Side-chain replacements in a nanobody designed against TfaS

An asparagine on a helix of TfaS, a putative protein from Gammaproteobacteria, stood out in the site considered here, because the starting nanobody reached it with both side-chain and backbone hydrogen bonds. Around it lay aspartates and a nonpolar patch of leucine and methionine.

Target sequence: MILDRHITSRGYVCMRPATIAPLTPYDKWDGEKWVTDTEAQHSVAVDAAEAQRQSLIDTAMASISLIQLKLQAGRKLMQAETSRLNTVLDYIDAVTATDTSTAPDVIWPELPEE

Starting nanobody: QGQLVESGGGLVQPGGSLRLSCADAGDTSRVLFKAWYRQAPGKERELVARILFTGSTNYADFVKGRFTISRDNAKSTLYLQMNSLKPEDTAMYYCARVSLPRESDELEDYWGQGTRVTVSA

In silico complex, binder last:
């Protein structure tokens, strides 16, 4: 009888029953039940997709680091280097243009191998 | 592609300053870098400063911190701030753009007509 240690206060935080757990990390208590905060869930997914976009761009830029050094030094590029540069820049443009509002269901372009 | 048009040259006393501008109307292709070159009477054209698409800059040794290259991509305009000018800086100054058109394996060079800078005592 007194083993039921629910504490009633101004909030519902301490009223969450032990037998009902949130289904997702994004669930919030509305005073009667757990409801999924789909806006928060989507916002986190978009943030993750934006981080992935930056990671893909950073990796692609790193793959042409020697080409960048040659351009900075004013050296000529070989034809294969110019072709690779154009391929990598096209990929970066495609990654930049990818719509992340569909997160977590984002389809990223692939960078062709050399 | 567009035409590059330099401006801001003129006559200045030693120690003076000038700001060169290069308007690049119709810049529609992928730009790898933009640069300032100069050619003094009786000398070959030489690099002054370069700015890559990454924002990285590179200066000739003779600049020694006196010049600053910058760009405004929204206005398609390149700048050269020239301070502490010396008589040796007297030259025709050219802006240049190197582009890599989409689906190409050849770079394209574009040059302006130049703007004259004269530094005289």
């Amino acid at each position: 009888m007194i083993l039921d240690r629910h504490i009633t206060s101004r909030g519902y935080v301490c009223m969450r029953p032990a037998t009902i757990a949130p289904l997702t990390p994004y669930d919030k208590w509305d005073g009667e039940k757990w409801v999924t905060d789909t806006e928060a869930q989507h916002s986190v997914a978009v943030d993750a997709a934006e981080a992935q976009r930056q990671s893909l761009i950073d990796t692609a830029m790193a793959s042409i680091s020697l080409i960048q050094l040659k351009l900075q030094a004013g050296r000529k590029l070989m034809q294969a280097e110019t072709s690779r540069l154009n391929t990598v820049l096209d990929y970066i443009d495609a990654v930049t243009a990818t719509d992340t509002s569909t997160a977590p269901d984002v389809i990223w372009p692939e960078l062709p191998e050399e | 592609q567009g035409q590059l048009v330099e401006s801001g040259g003129g006559l200045v006393q030693p120690g003076g300053s000038l700001r060169l501008s290069c308007a690049d109307a119709g810049d529609t292709s992928r730009v790898l870098f933009k640069a300032w070159y100069r050619q003094a009477p009786g000398k070959e054209r030489e690099l002054v400063a370069r700015i890559l698409f990454t924002g990285s800059t590179n200066y000739a040794d003779f600049v020694k911190g006196r010049f600053t290259i910058s760009r405004d991509n929204a206005k398609s305009t390149l700048y050269l701030q020239m301070n502490s000018l010396k008589p040796e800086d007297t030259a025709m100054y050219y802006c240049a753009r190197v582009s890599l058109p989409r689906e190409s394996d050849e770079l394209e060079d574009y040059w302006g007509q130049g703007t004259r800078v004269t530094v005289s005592a």

All structures and binding effects described here were inferred by computation, and none was measured. Residues are numbered sequentially along each chain, not by an antibody scheme. Each variant carried replacements in the nanobody's binding loops (CDR1 to CDR3) and was compared with the working design, the best one up to that point.

The first variant was L52H+E103Y. In CDR2, Leu52 had rested against target Leu71 and Gln72, while Glu103 in CDR3 only grazed target Asn86. The result was a large predicted loss, and the nanobody could not be placed reliably. A polar ring may have suited the leucine surface poorly, although the tyrosine could also have contributed.

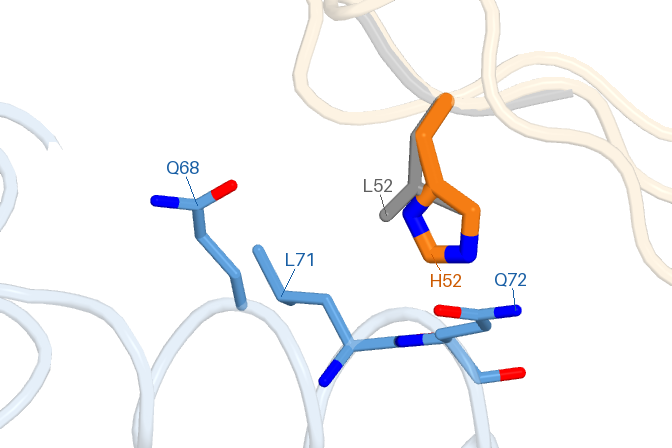
L52H laid onto the earlier design's pose, with the old side chain in gray, the new one in orange and target Gln68, Leu71 and Gln72 in blue. Dashes in these pictures mark polar contacts in a single prediction; only those that persist from model to model count as bonds in the text.

In R30G+P101S, glycine replaced a CDR1 arginine that hydrogen-bonded to target Asn86, lay against Leu89 and formed salt bridges with Asp90 and Asp93. Binder Pro101 had bonded to the same asparagine through its backbone. This variant greatly underperformed in silico and gave no dependable pose. Glycine could supply none of arginine's side-chain contacts, and both replacements probably loosened their loops.

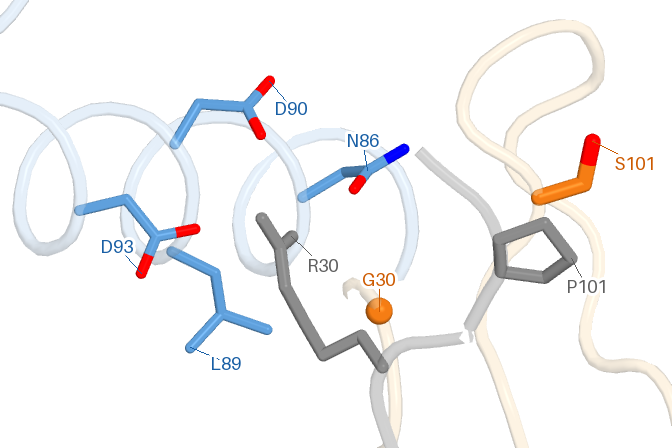
R30G+P101S beside target Asn86, Leu89, Asp90 and Asp93.

L32V+E106Q shortened a CDR1 leucine seated on target Leu71 and Leu85 and neutralized a CDR3 glutamate that brushed target Thr82. A predicted loss followed, with the pose left uncertain. Valine kept the nonpolar character but may have lacked the reach to span the target's leucines.

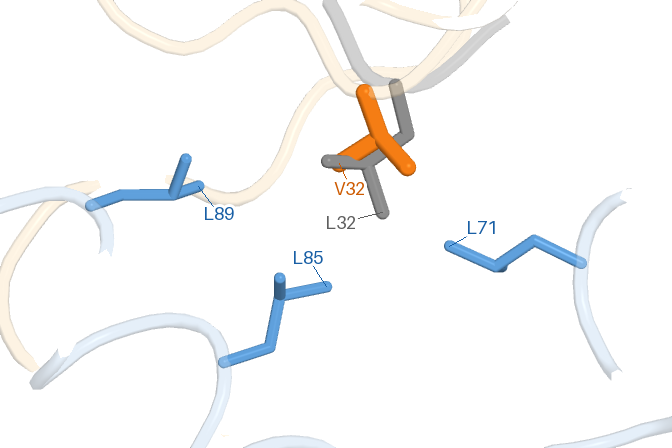
L32V near target Leu71, Leu85 and Leu89.

Next came R50L+S104Q. Arg50 in CDR2 had donated a hydrogen bond to the backbone of target Gln72, and the backbone of Ser104 in CDR3 had bonded to target Asn86. The predicted loss was large, and no trustworthy complex emerged. Leucine could not make the arginine's bond, while glutamine may have crowded CDR3.

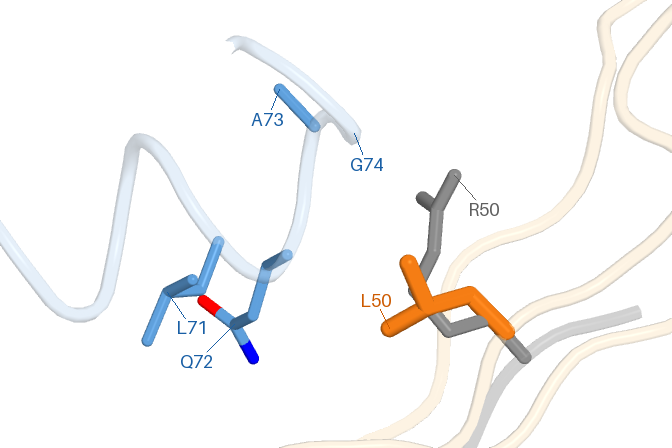
R50L with target Leu71, Gln72, Ala73 and Gly74.

L52Q+E103L returned to the leucine lying on target Leu71 and Gln72 and the glutamate at the fringe of target Asn86. It fell far below the working design in silico and had no reliable placement. As with histidine, added polarity at binder position 52 was a plausible cause, but both variants had also removed Glu103.

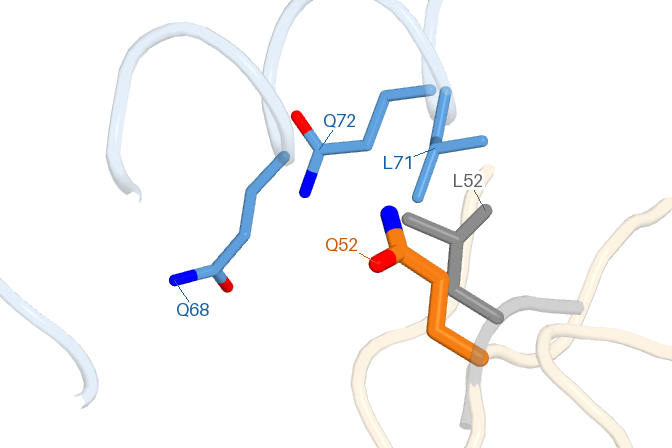
L52Q beside target Gln68, Leu71 and Gln72.

R50N+L100N put asparagine in place of both the arginine bonded to target Gln72 and a CDR3 leucine nestled among target Thr82, Leu85 and Asn86. The pair brought a large predicted loss. No credible pose was obtained, but a short polar amide would probably have matched neither arginine's reach nor leucine's nonpolar packing.

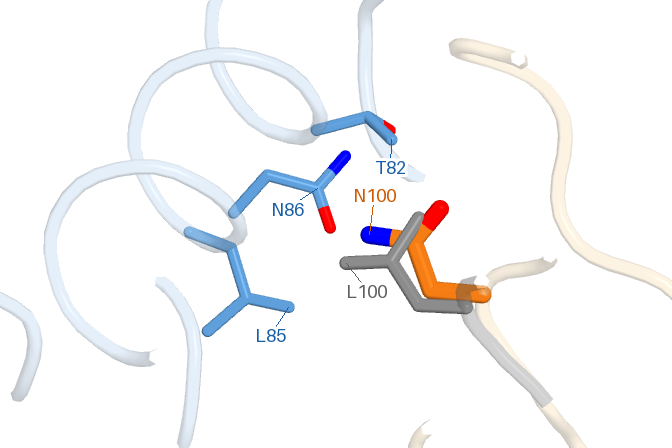
L100N among target Thr82, Leu85 and Asn86.

R30Y+S56Y introduced tyrosines for the arginine paired with target Asp90 and Asp93 and for a CDR2 serine that skimmed target Gln72. The variant underperformed in silico, and its contacts could not be assigned. Tyrosine offered bulk without positive charge, which was presumably a poor exchange opposite acidic residues.

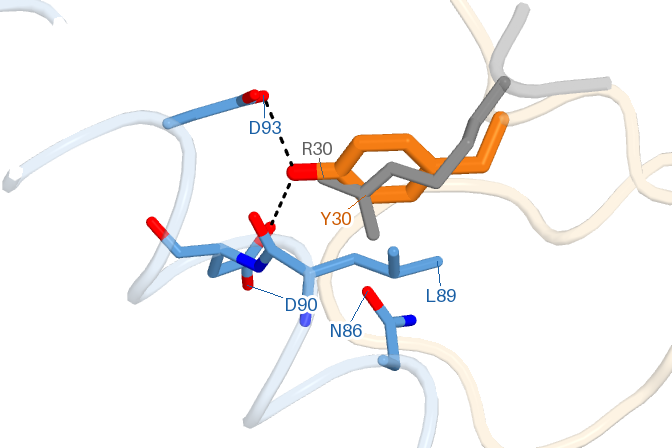
R30Y facing target Asn86, Leu89, Asp90 and Asp93.

L32Y+S104N enlarged both the leucine on target Leu71 and Leu85 and the serine whose backbone met target Asn86. Computation indicated a large loss and left the binding mode unresolved. The ring may have been too big for the leucine patch, or asparagine may have disturbed CDR3.

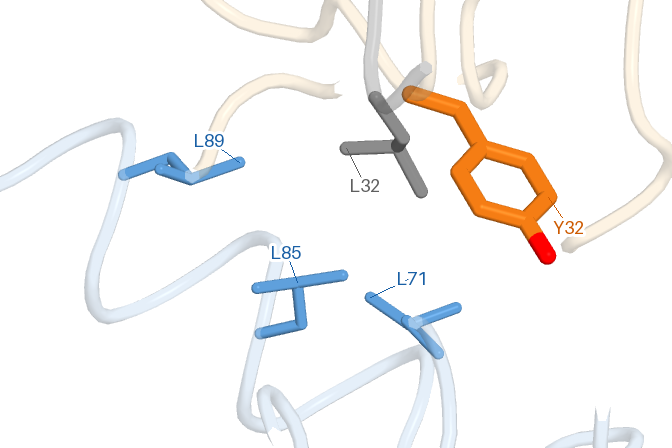
L32Y near target Leu71, Leu85 and Leu89.

F33L+E106K altered Phe33 in CDR1, which scarcely reached target Leu71, and Glu106, which was equally marginal at target Thr82. This gave a predicted gain and became the working design. Both new side chains remained peripheral, and binder Leu100 lost its packing against target Thr82, so the contacts did not explain the improvement.

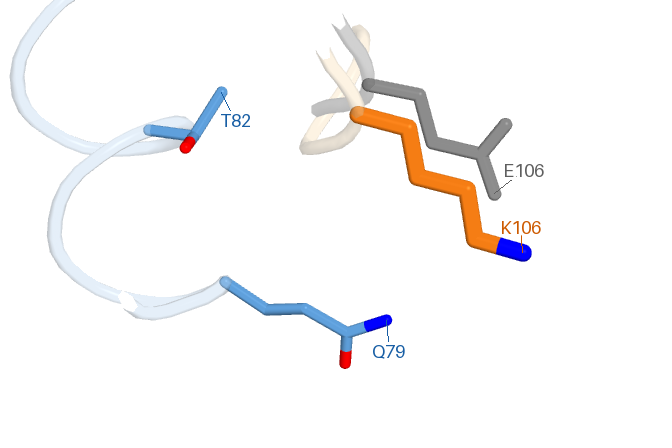
E106K near target Gln79 and Thr82.

On that background, L33T+S104T replaced the new leucine at the edge of target Leu71 and the serine backbone-bonded to target Asn86. It underperformed by a wide margin in silico, without a convincing pose. Threonine branches close to the backbone and could have distorted either loop.

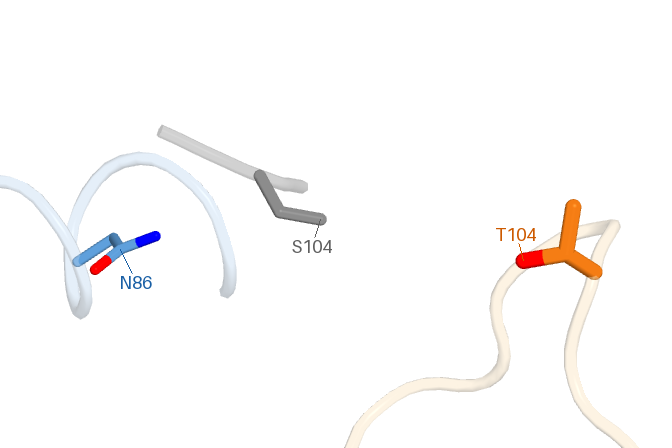
S104T laid onto the earlier design's pose, beside target Asn86.

In T54N+R102K, the CDR2 threonine had only grazed target Met61 and Gln68, whereas the CDR3 arginine formed salt bridges with target Asp90 and Asp93. The outcome was a large predicted loss. Binder Asn54 packed against Met61 and hydrogen-bonded to Gln68, but Lys102 hardly reached target Asn86 and Asp90. Charge alone had not preserved the bridges, perhaps because lysine lacks arginine's broad guanidinium group.

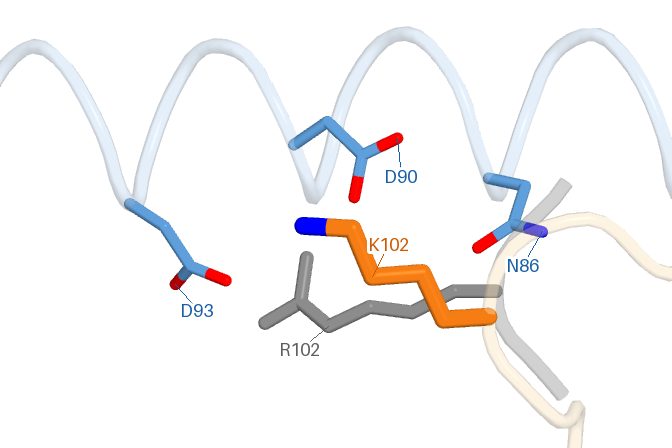
R102K opposite target Asn86, Asp90 and Asp93.

R30S+D105E shortened the arginine spanning target Asn86, Leu89, Asp90 and Asp93, and lengthened a CDR3 aspartate lying against target Gln79 and Ser83. This variant did far worse in silico and could not be positioned with confidence. Lost salt bridges were a likely cause, although the longer glutamate may also have fitted badly.

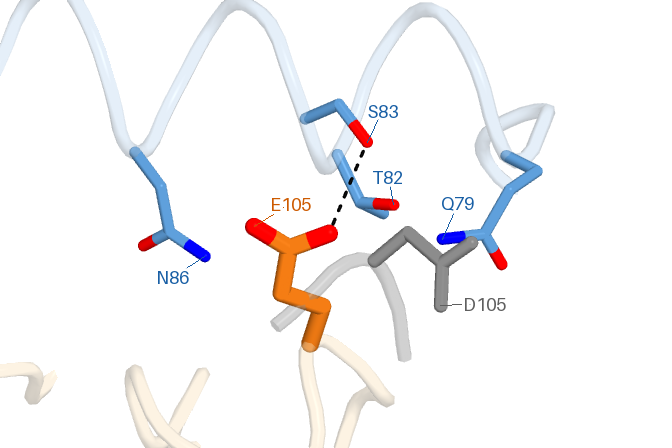
D105E with target Gln79, Thr82, Ser83 and Asn86.

R30L+R102G exchanged both arginines that paired with target Asp90 and Asp93. A large predicted loss resulted, with no dependable complex. The acidic patch was presumably left without a countercharge, which leucine's nonpolar surface could not provide.

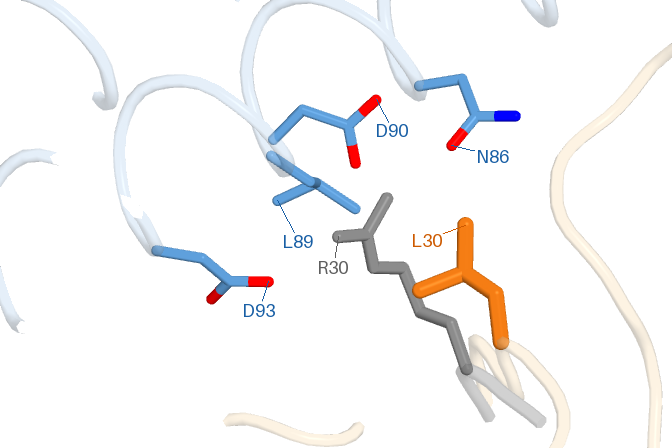
R30L laid onto the earlier design's pose, near target Asn86, Leu89, Asp90 and Asp93.

R50M+P101H changed the arginine bonded to the backbone of target Gln72 and the proline whose own backbone bonded to target Asn86. The variant outperformed the working design in silico and was carried forward. Binder Met50 lay against Gln72, and His101 kept the backbone bond.

Elsewhere, binder Thr54 gained contact with target Gln68, and binder Leu100 and Asp105 with target Thr82. In exchange, binder Leu52, Ser104 and Asp105 lost their respective contacts with target Leu71, Asn86 and Gln79. CDR3 may have settled more favorably without proline, but neither replacement could be credited alone.

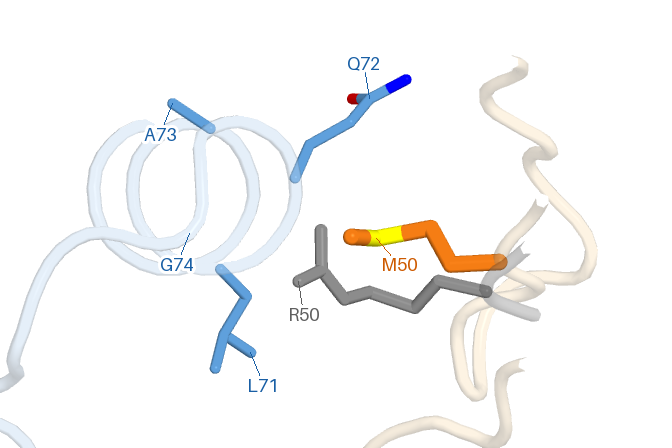
R50M with target Leu71, Gln72, Ala73 and Gly74.

R30M+L33F replaced the arginine bridging target Asp90 and Asp93 and restored phenylalanine where binder Leu33 now rested on target Leu71. The predicted loss was large and the pose uncertain. Methionine resembled arginine's flexible stem without its charged tip, again suggesting a need for the charge, though the reversion may have added to the cost.

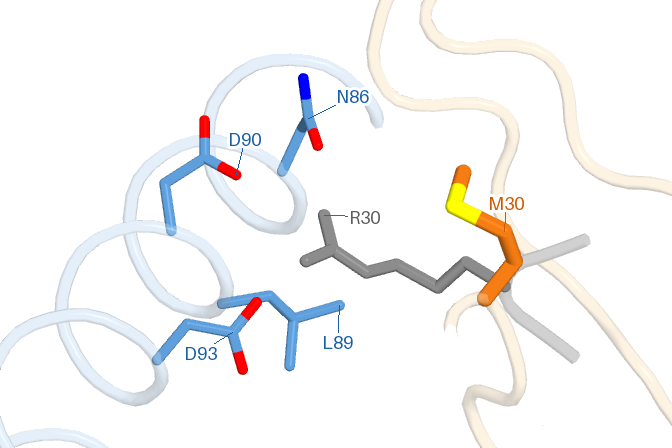
R30M facing target Asn86, Leu89, Asp90 and Asp93.

R30Y+S56T combined tyrosine at the same salt-bridging position with threonine for the serine skirting target Gln72. It underperformed heavily in silico. Binder Tyr30 retained only the packing against target Leu89, and Thr56 stayed marginal. Binder Thr54, Asn58 and Leu100 also lost contacts. Binder Arg102 re-formed bridges to target Asp90 and Asp93 that had lapsed in the working design, but apparently could not compensate.

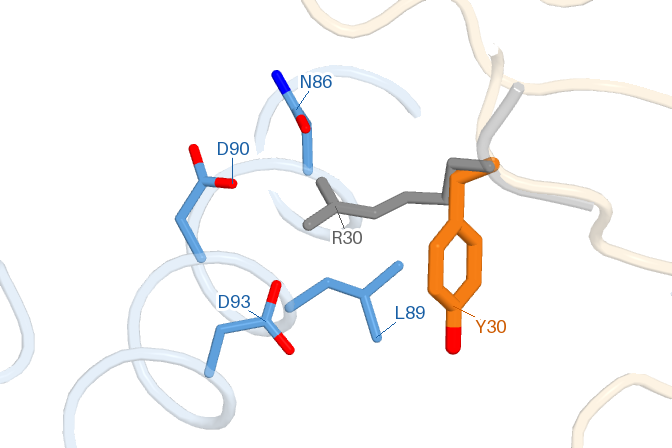
R30Y beside target Asn86, Leu89, Asp90 and Asp93.

M50R+L52I restored arginine where methionine lay on target Gln72, and moved the branch point of the leucine touching target Gln68 and Gln72. A predicted gain made this the working design. Binder Arg50 packed against Gln72 and hydrogen-bonded to the backbones of both Gln72 and Ala73, while Ile52 added contact with target Leu71. Binder Phe53 gained packing against target Met61 and Leu71, as did Ser56 against target Gln72. Together the replacements seemed to seat CDR2 more closely.

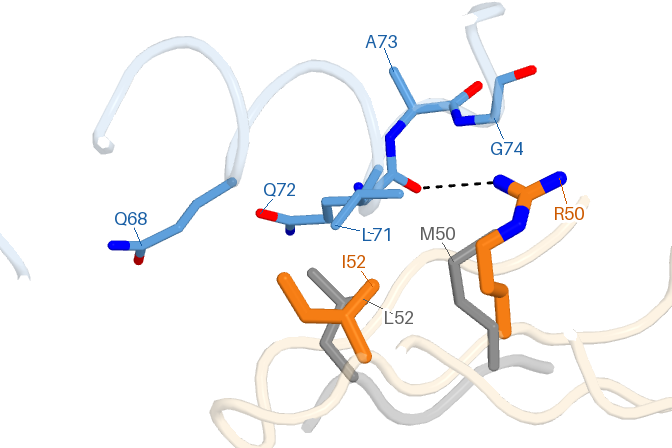
M50R+L52I with target Gln68, Leu71, Gln72, Ala73 and Gly74.

R30V+R50V substituted valine for the arginine at target Asp90 and Asp93 and for the one at target Gln72 and Ala73. The result was a predicted loss. Binder Val30 merely brushed target Leu89, and Val50 touched Gln72 without hydrogen bonding. Binder Phe53, Thr54 and Ser56 also lost packing. New contacts from binder Arg102 to target Asn86 and Asp90, and from Leu33 to target Leu71, may have cushioned the effect.

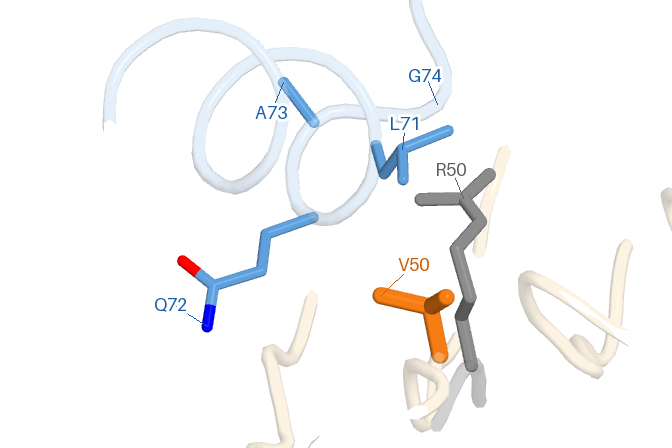
R50V near target Leu71, Gln72, Ala73 and Gly74.

The best design overall was therefore the M50R+L52I variant, which differed from the start by F33L+L52I+P101H+E106K, position 50 having returned to arginine. It far outperformed the starting nanobody in silico, and its interface was predicted with confidence.

Final nanobody: QGQLVESGGGLVQPGGSLRLSCADAGDTSRVLLKAWYRQAPGKERELVARIIFTGSTNYADFVKGRFTISRDNAKSTLYLQMNSLKPEDTAMYYCARVSLHRESDKLEDYWGQGTRVTVSA

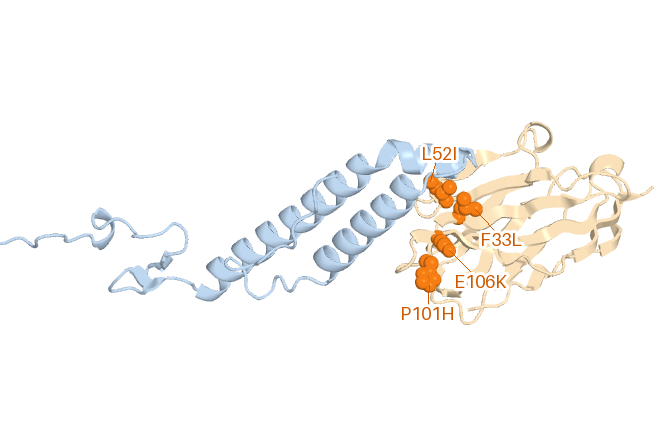
The whole final complex, with the target in pale blue, the binder in pale orange and the side chains that differ from the start as orange spheres.

Taken together, the predictions favored a nonpolar center with polar anchors around it. Binder Leu32, Ile52, Phe53 and Leu100 covered target Met61, Leu71, Leu85 and Leu89. Binder Arg30 met target Asn86, Asp90 and Asp93, and every variant lacking it underperformed. In CDR3, the backbones of His101 and Arg102 bonded to target Asn86, while Asp105 engaged that residue along with Thr82 and Ser83. Binder position 50 appeared to need a long side chain beside target Gln72, with methionine tolerated and arginine also bonding to the target's backbone.

Because replacements came in pairs, the preferences at individual positions remained inferences. Within that limit, the predictions favored keeping arginine at binder positions 30 and 102 and a small serine at 104, and avoiding polar residues at 52 and 100, shorter side chains at 50, and either valine or tyrosine in place of the leucine at 32.